Researcher: The target is the beta-lactamase-inhibitor-like PepSY-like domain-containing protein from Chryseobacterium.

Target sequence: MKTKLLLAFVAGLFSFSAFAQKLGQEMAVYAEKRGNDYYLLRLAQDKPVPKVYVYSNGQTKVYKDYKEIKDVAMDFPGIVTSNKSTKEELVSILNKDNHFYEVTSQRKDPNNFEKTTVTVYEVSNGQKRIVEEYGSIMELVMSPYKDAIFIDIKK

Starting minibinder: MRRRYRAFKKALKPLLRRYMRLIRRYGGGDEDAKKVDAFFERMIRKLDESDDLDKDDLEQLAKEVEEMQEEFQDSDDIIVHISLRAILRFFLF

This is the structural model for those sequences.
């Protein structure tokens, strides 16, 4: 039926268009805490220049534009250094719509990823408060916070 | 339930594809980048071929990502480190 084929084609185009819009967005791919500041490397497929942003005092600002991604590693060597992360506790961040979140994942049973507690904190004015708690990773994956990035714990 | 793993699978495939694009954009065209890109493509195929992924399947996939990260721990290619770390930490949540 030609009408069903046309509708399926149009529906596919709408899905592709929405997907293509998200593909153009910058994605935070690395974060590092330095004191009370968070540095975030953002990349996008359609932009040649990697940028590092800094979240400080409730604001996100551009920290530095880089010519090449390898130059970022000179300022942020944690990108290439191996950190021993424990499977018992992970910390990630999400900076979205001028809000800054820390997302903490904690396994009650290190051998069972399904027994994970996820806590979402909003960071504001040097304070953290809980805004969500999830009893499983699947709840995080279904949540508005699914795009949380991974943060290396800096020592 | 199998349906909760469907949601995990639905989130993981776009993430793998997104990092494959970043590898191709920011990678040096080196052998490490090619191997990680191929590995992510294989993961997508495993996800597409299975109607059901159980806990053991997901743990095996996470172990494979850990092994790749160890294999490439000395890589000079920055995006290789970023990509493997991101995918592994997705499994660790």
């Amino acid at each position: 039926m030609k009408t069903k084929l046309l509708l399926a084609f149009v529906a596919g185009l709408f899905s592709f268009s929405a997907f293509a819009q998200k593909l153009g967005q910058e994605m935070a791919v690395y974060a590092e805490k330095r004191g009370n500041d968070y540095y975030l490397l953002r990349l996008a497929q359609d932009k040649p220049v990697p940028k590092v942003y800094v979240y400080s005092n409730g604001q996100t600002k551009v920290y530095k534009d880089y010519k090449e991604i390898k130059d970022v590693a000179m300022d942020f060597p944690g990108i290439v250094t191996s950190n021993k992360s424990t499977k018992e506790e992970l910390v990630s961040i999400l900076n979205k719509d001028n809000h800054f979140y820390e997302v903490t994942s904690q396994r009650k049973d290190p051998n069972n990823f399904e027994k994970t507690t996820v806590t979402v904190y909003e960071v504001s004015n040097g304070q953290k408060r809980i805004v969500e708690e999830y009893g499983s990773i699947m709840e995080l994956v279904m949540s508005p916070y699914k795009d949380a990035i991974f943060i290396d714990i800096k020592k | 339930m199998r349906r909760r793993y469907r949601a995990f699978k639905k989130a993981l495939k776009p993430l793998l594809r997104r990092y494959m694009r970043l590898i191709r954009r920011y990678g040096g065209g080196d052998e490490d980048a090619k191997k990680v890109d191929a590995f992510f493509e294989r993961m997508i195929r495993k996800l597409d071929e299975s109607d059901d992924l159980d806990k053991d399947d997901l743990e095996q996939l996470a172990k494979e990502v850990e092994e790749m990260q160890e294999e490439f721990q000395d890589s000079d290619d920055i995006i290789v480190h970023i990509s493997l770390r991101a995918i592994l930490r997705f499994f660790l949540f």

Modeller: All structures and outcomes here are computed, and none has been checked by experiment.

Researcher: Binder Y26 rests against the target's L43 and I69 and hydrogen-bonds to the backbone of A44 and K47. Is the Y26A variant a stronger binder?

Modeller: No, it is predicted to be weaker. Alanine touches only the target's P48, and losing both the ring's packing and the hydrogen bonds probably explains the drop.

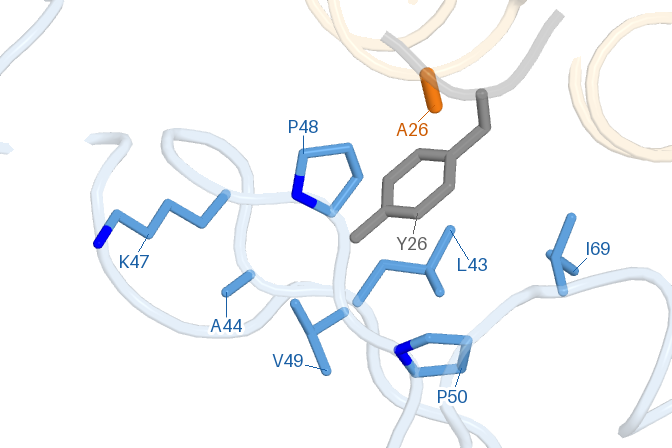
Y26A near target L43, A44, K47 and I69, with the old side chain gray, the new one orange and target residues blue. In every panel, a dashed line is a polar contact in that particular model; some don't hold up in repeat predictions, and the text doesn't count them.

Researcher: Binder R25 lies against the target's Q45 and P48. Tighter or looser binding after R25Q?

Modeller: Neither, in the prediction. Glutamine stays against Q45 and hydrogen-bonds to its backbone, so the positive charge seems dispensable.

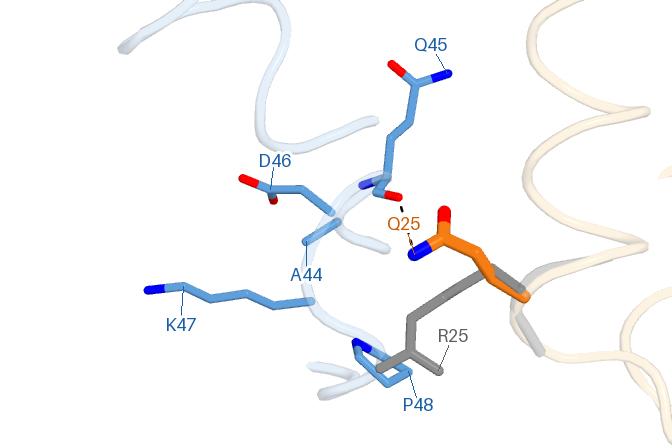
R25Q beside target Q45 and P48.

Researcher: Binder A11 only grazes the target's V141. How would A11L fare against the current lead?

Modeller: Likely on par. Leucine meets the target's F16 and V141, but the added hydrophobic contact brings no predicted gain.

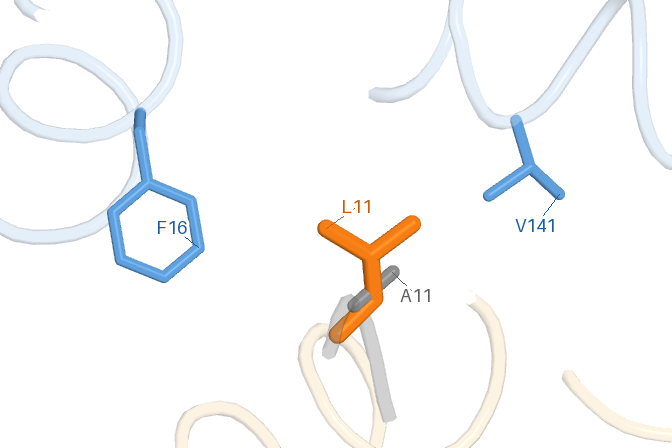
A11L with target F16 and V141.

Researcher: Back to binder Y26, with its packing and backbone hydrogen bonds. Does Y26N bind more strongly?

Modeller: No, the prediction is weaker binding. Like alanine, asparagine contacts only the target's P48. It can form hydrogen bonds, but presumably lacks tyrosine's reach and broad ring.

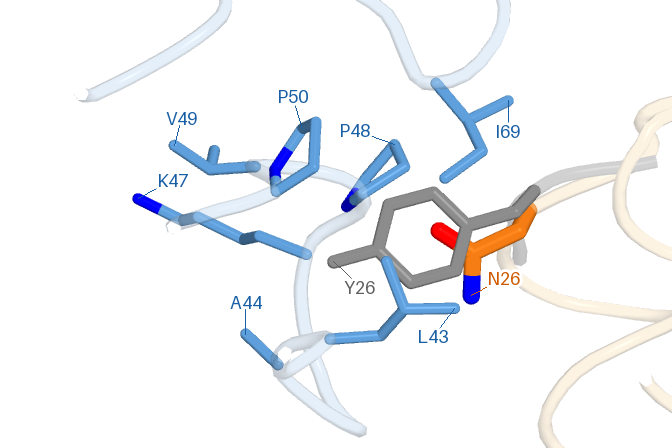
Y26N near target L43, A44, K47 and I69.

Researcher: Binder L92 leans on the target's L90. Tighter or looser with L92G?

Modeller: The computed binding hardly changes. Glycine just brushes the target's T116, S136 and I137, and binder F91 loses a backbone hydrogen bond to target R107. New contacts from the binder's first helix may compensate, or the leucine may simply contribute little.

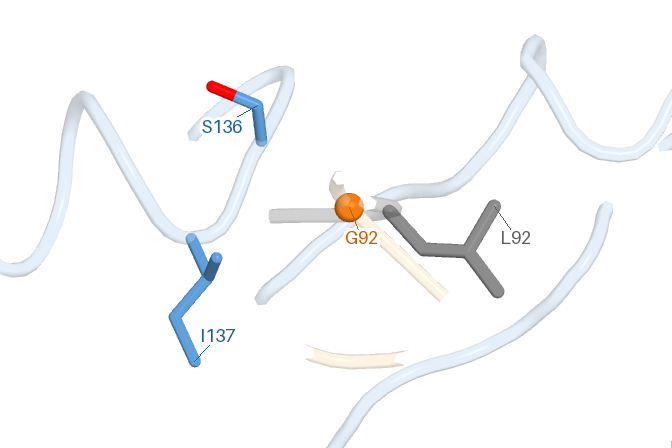
L92G near target S136 and I137, with the old binder laid onto the new pose.

Researcher: Binder A86 makes slight contact with the target's F150. How would A86Y compare with the current lead?

Modeller: Likely worse. Tyrosine lies against the target's I149, F150 and I151 and hydrogen-bonds to the F150 backbone, so the contacts alone don't explain the loss. The ring may be too bulky here.

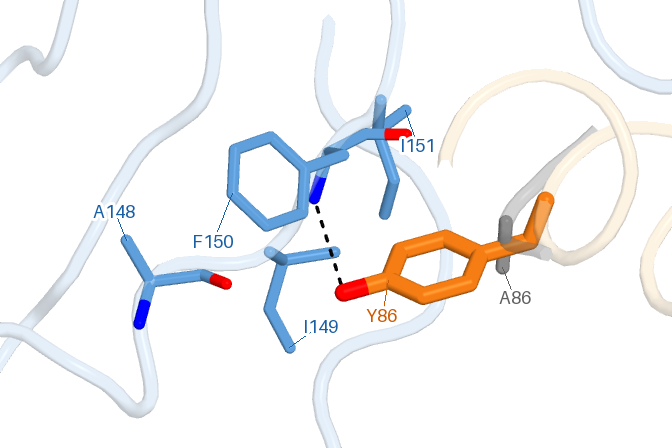
A86Y with target I149, F150 and I151.

Researcher: Binder L15 scarcely reaches the target's M27. Is the L15Q variant a stronger binder?

Modeller: Yes, it is predicted to be stronger, and it becomes the current lead. Glutamine settles against the target's F150, while binder L22 gains contact with target M27 and binder Y26 adds a hydrogen bond to the target's V49 backbone. A longer, polar side chain may suit this spot and let the helix seat better.

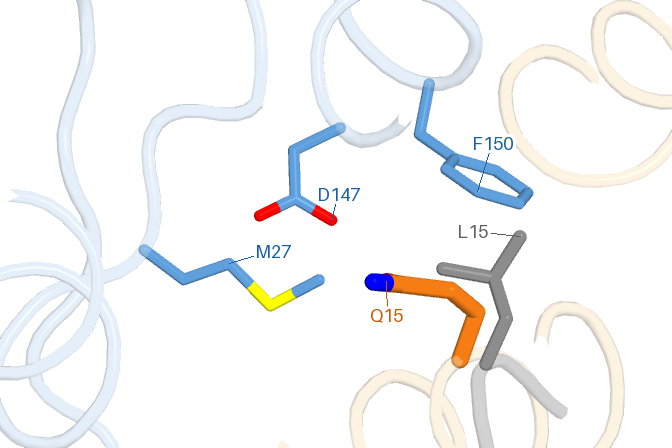
L15Q with target M27, D147 and F150.

Researcher: In this lead, binder F90 sits against the target's I149 and F150. Tighter or looser after F90L?

Modeller: Looser, according to the model. Leucine loses both contacts and only skims the target's V141. This hydrophobic patch seems to need the larger aromatic ring.

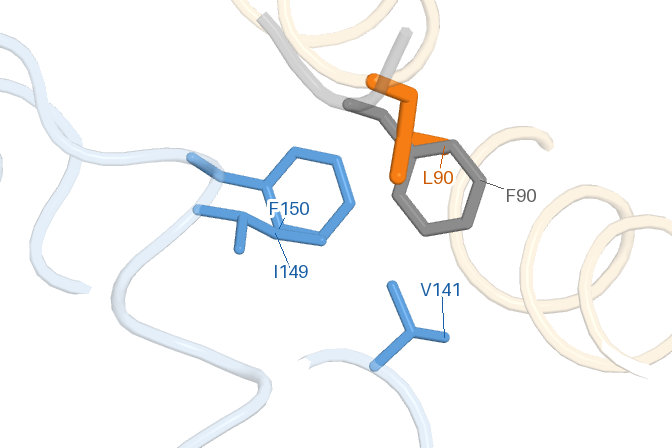
F90L with target V141, I149 and F150.

Researcher: Binder R25 now touches the target's D46 and hydrogen-bonds to the Q45 backbone. How would R25Y fare?

Modeller: Likely worse than the current lead. Tyrosine trades those contacts for the target's P48, and binder Y26 loses its bond to target V49. A rigid ring may follow this loop less well than a flexible chain.

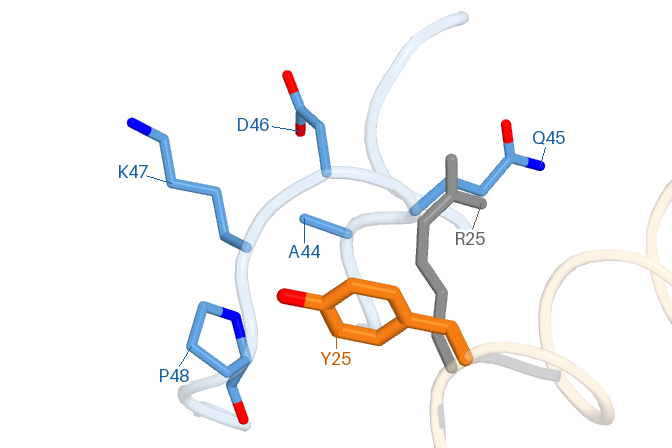
R25Y beside target Q45, D46 and P48.

Researcher: Binder A86 now rests on the target's F150. Does A86T strengthen binding?

Modeller: No, it is predicted to be far weaker. Threonine makes only a glancing contact with the target's V29, and both it and binder Q15 are out of contact with target F150. Together with the tyrosine result, this suggests that position 86 needs to stay small.

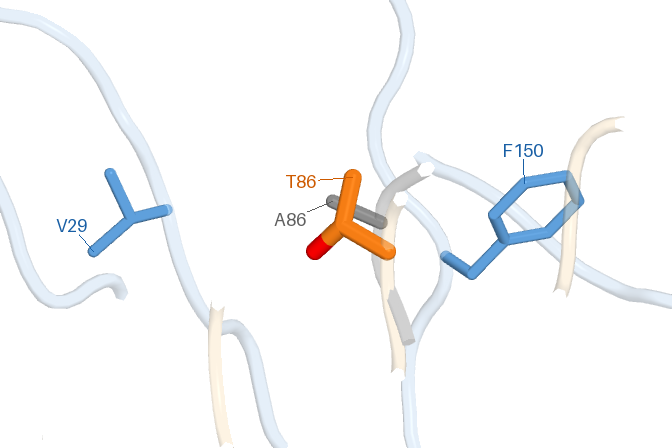
A86T with target V29 and F150.

Researcher: Again take binder R25, on the target's Q45 and D46. Tighter or looser with R25L?

Modeller: Tighter in the prediction, so L15Q+R25L is now the current lead. Leucine gives up the hydrogen bond but lies against both residues. A compact nonpolar side chain may cover this loop with less loss of flexibility than arginine.

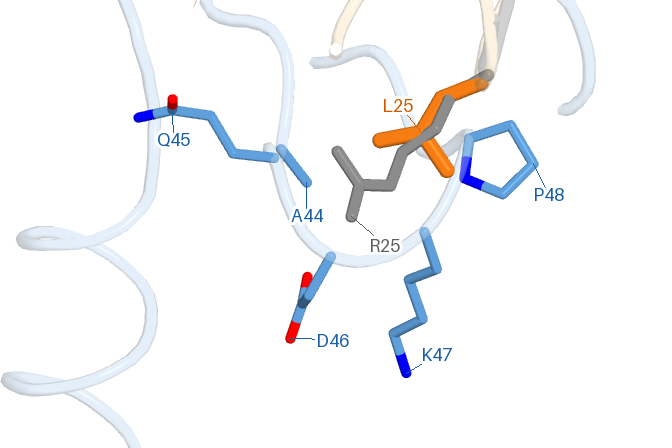
R25L beside target Q45 and D46.

Researcher: In this lead, binder A11 contacts the target's V141. How would A11W compare?

Modeller: Likely about level. Tryptophan keeps V141, reaches the target's F150 and hydrogen-bonds to the K146 backbone. As with leucine, the position appears to accept bulk without profiting from it.

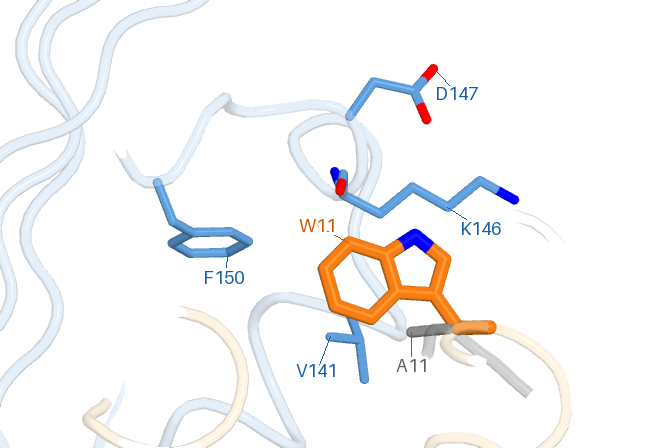
A11W with target V141, K146 and F150.

Researcher: Binder L25 covers the target's Q45 and D46. Is L25D a stronger binder?

Modeller: No, it is expected to be weaker. Aspartate hardly meets the loop, and binder Y26 loses its hold on target V49. The side chain is short, and its charge may be repelled by D46. Both substitutions that fare worse here give up firm contact with Q45.

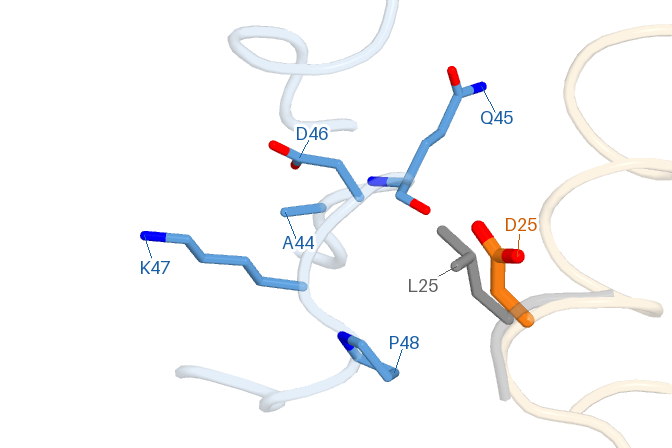
L25D beside target Q45, D46 and P48.

Researcher: Binder R2, in the opening loop, has no lasting contact with the target. Tighter or looser after R2S?

Modeller: Neither, as modelled. Serine also stays clear of the target, which is probably why the mutation makes little difference.

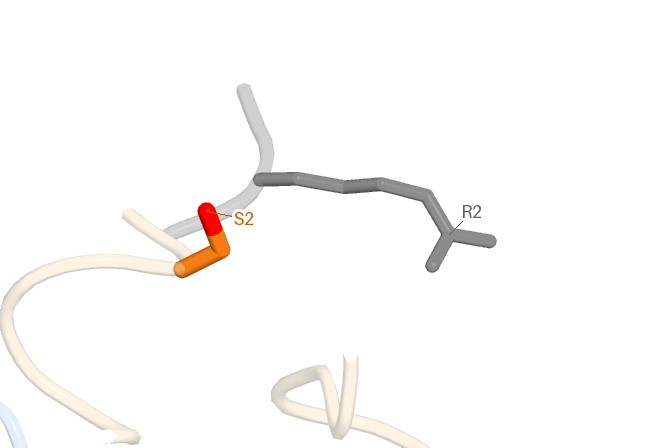
R2S, with the old binder laid onto the new pose and no target residue close enough to draw.

Researcher: Binder I78 nestles among the target's I69, K70, A73 and V80. How would I78V fare against the current lead?

Modeller: Likely much the same. Valine loses A73 but keeps the rest, so a slightly smaller branched hydrophobic residue appears sufficient.

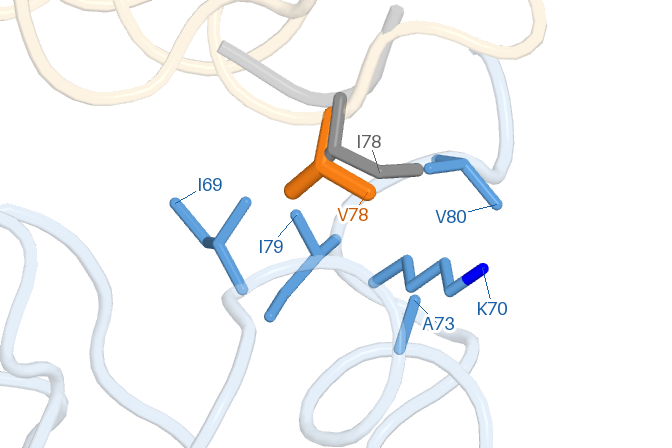
I78V with target I69, K70, A73 and V80.

Researcher: Binder R18 lies against the target's M27. Does R18S bind more strongly?

Modeller: No, it is predicted to bind about as well. Serine still touches M27, suggesting that neither arginine's length nor its charge is needed.

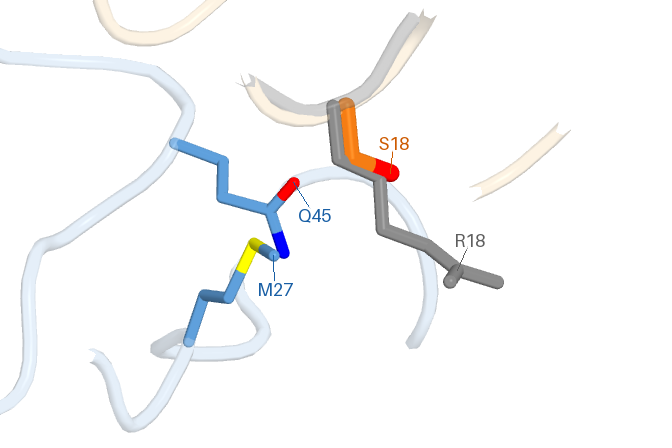
R18S with target M27 and Q45.

Researcher: Binder F93 sits among the target's L90, S105, I137, L140 and I149. Tighter or looser with F93L?

Modeller: The prediction shows no real change. Leucine keeps L90, I137 and L140, and its backbone hydrogen-bonds to the target's T116. Unlike at binder position 90, an aliphatic side chain seems to be enough.

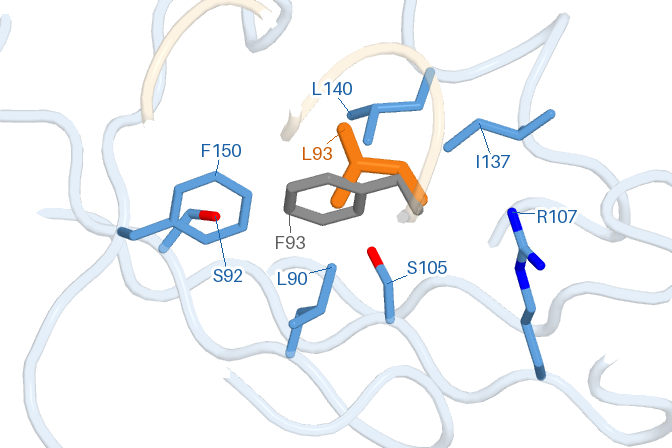
F93L with target L90, S105, I137 and L140.

Researcher: Which design is best overall?

Modeller: L15Q+R25L, which is predicted to bind far better than the starting design, with a confidently modelled interface.

Final sequence: MRRRYRAFKKALKPQLRRYMRLIRLYGGGDEDAKKVDAFFERMIRKLDESDDLDKDDLEQLAKEVEEMQEEFQDSDDIIVHISLRAILRFFLF

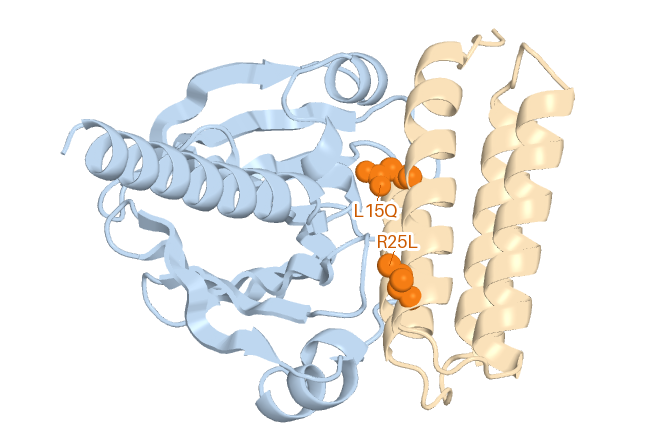
The final complex, with the target pale blue, the binder pale orange and the side chains that differ from the start as orange spheres.

Researcher: What does this target want from a binder?

Modeller: The predictions favor tyrosine at binder position 26, covering the target's L43 and I69 while hydrogen-bonding to the backbone of A44, K47 and V49. Next to it, they favor leucine at 25, against target Q45 and D46. Around the target's F150, they prefer glutamine at binder position 15, a small alanine at 86 and an aromatic phenylalanine at 90.

Binder positions 78 and 93 fill hydrophobic sites but tolerate valine and leucine respectively, and the mutations tried at 2, 11, 18 and 92 change little. Binder Y19 and I82 on target V29, and the hydrogen bonds from binder R85 and R89, also belong to the modelled interface, though no variant tests them.

The predictions argue against shortening Y26 or F90, enlarging A86, or putting tyrosine or aspartate at 25. Extra contacts alone do not reliably improve the computed binding.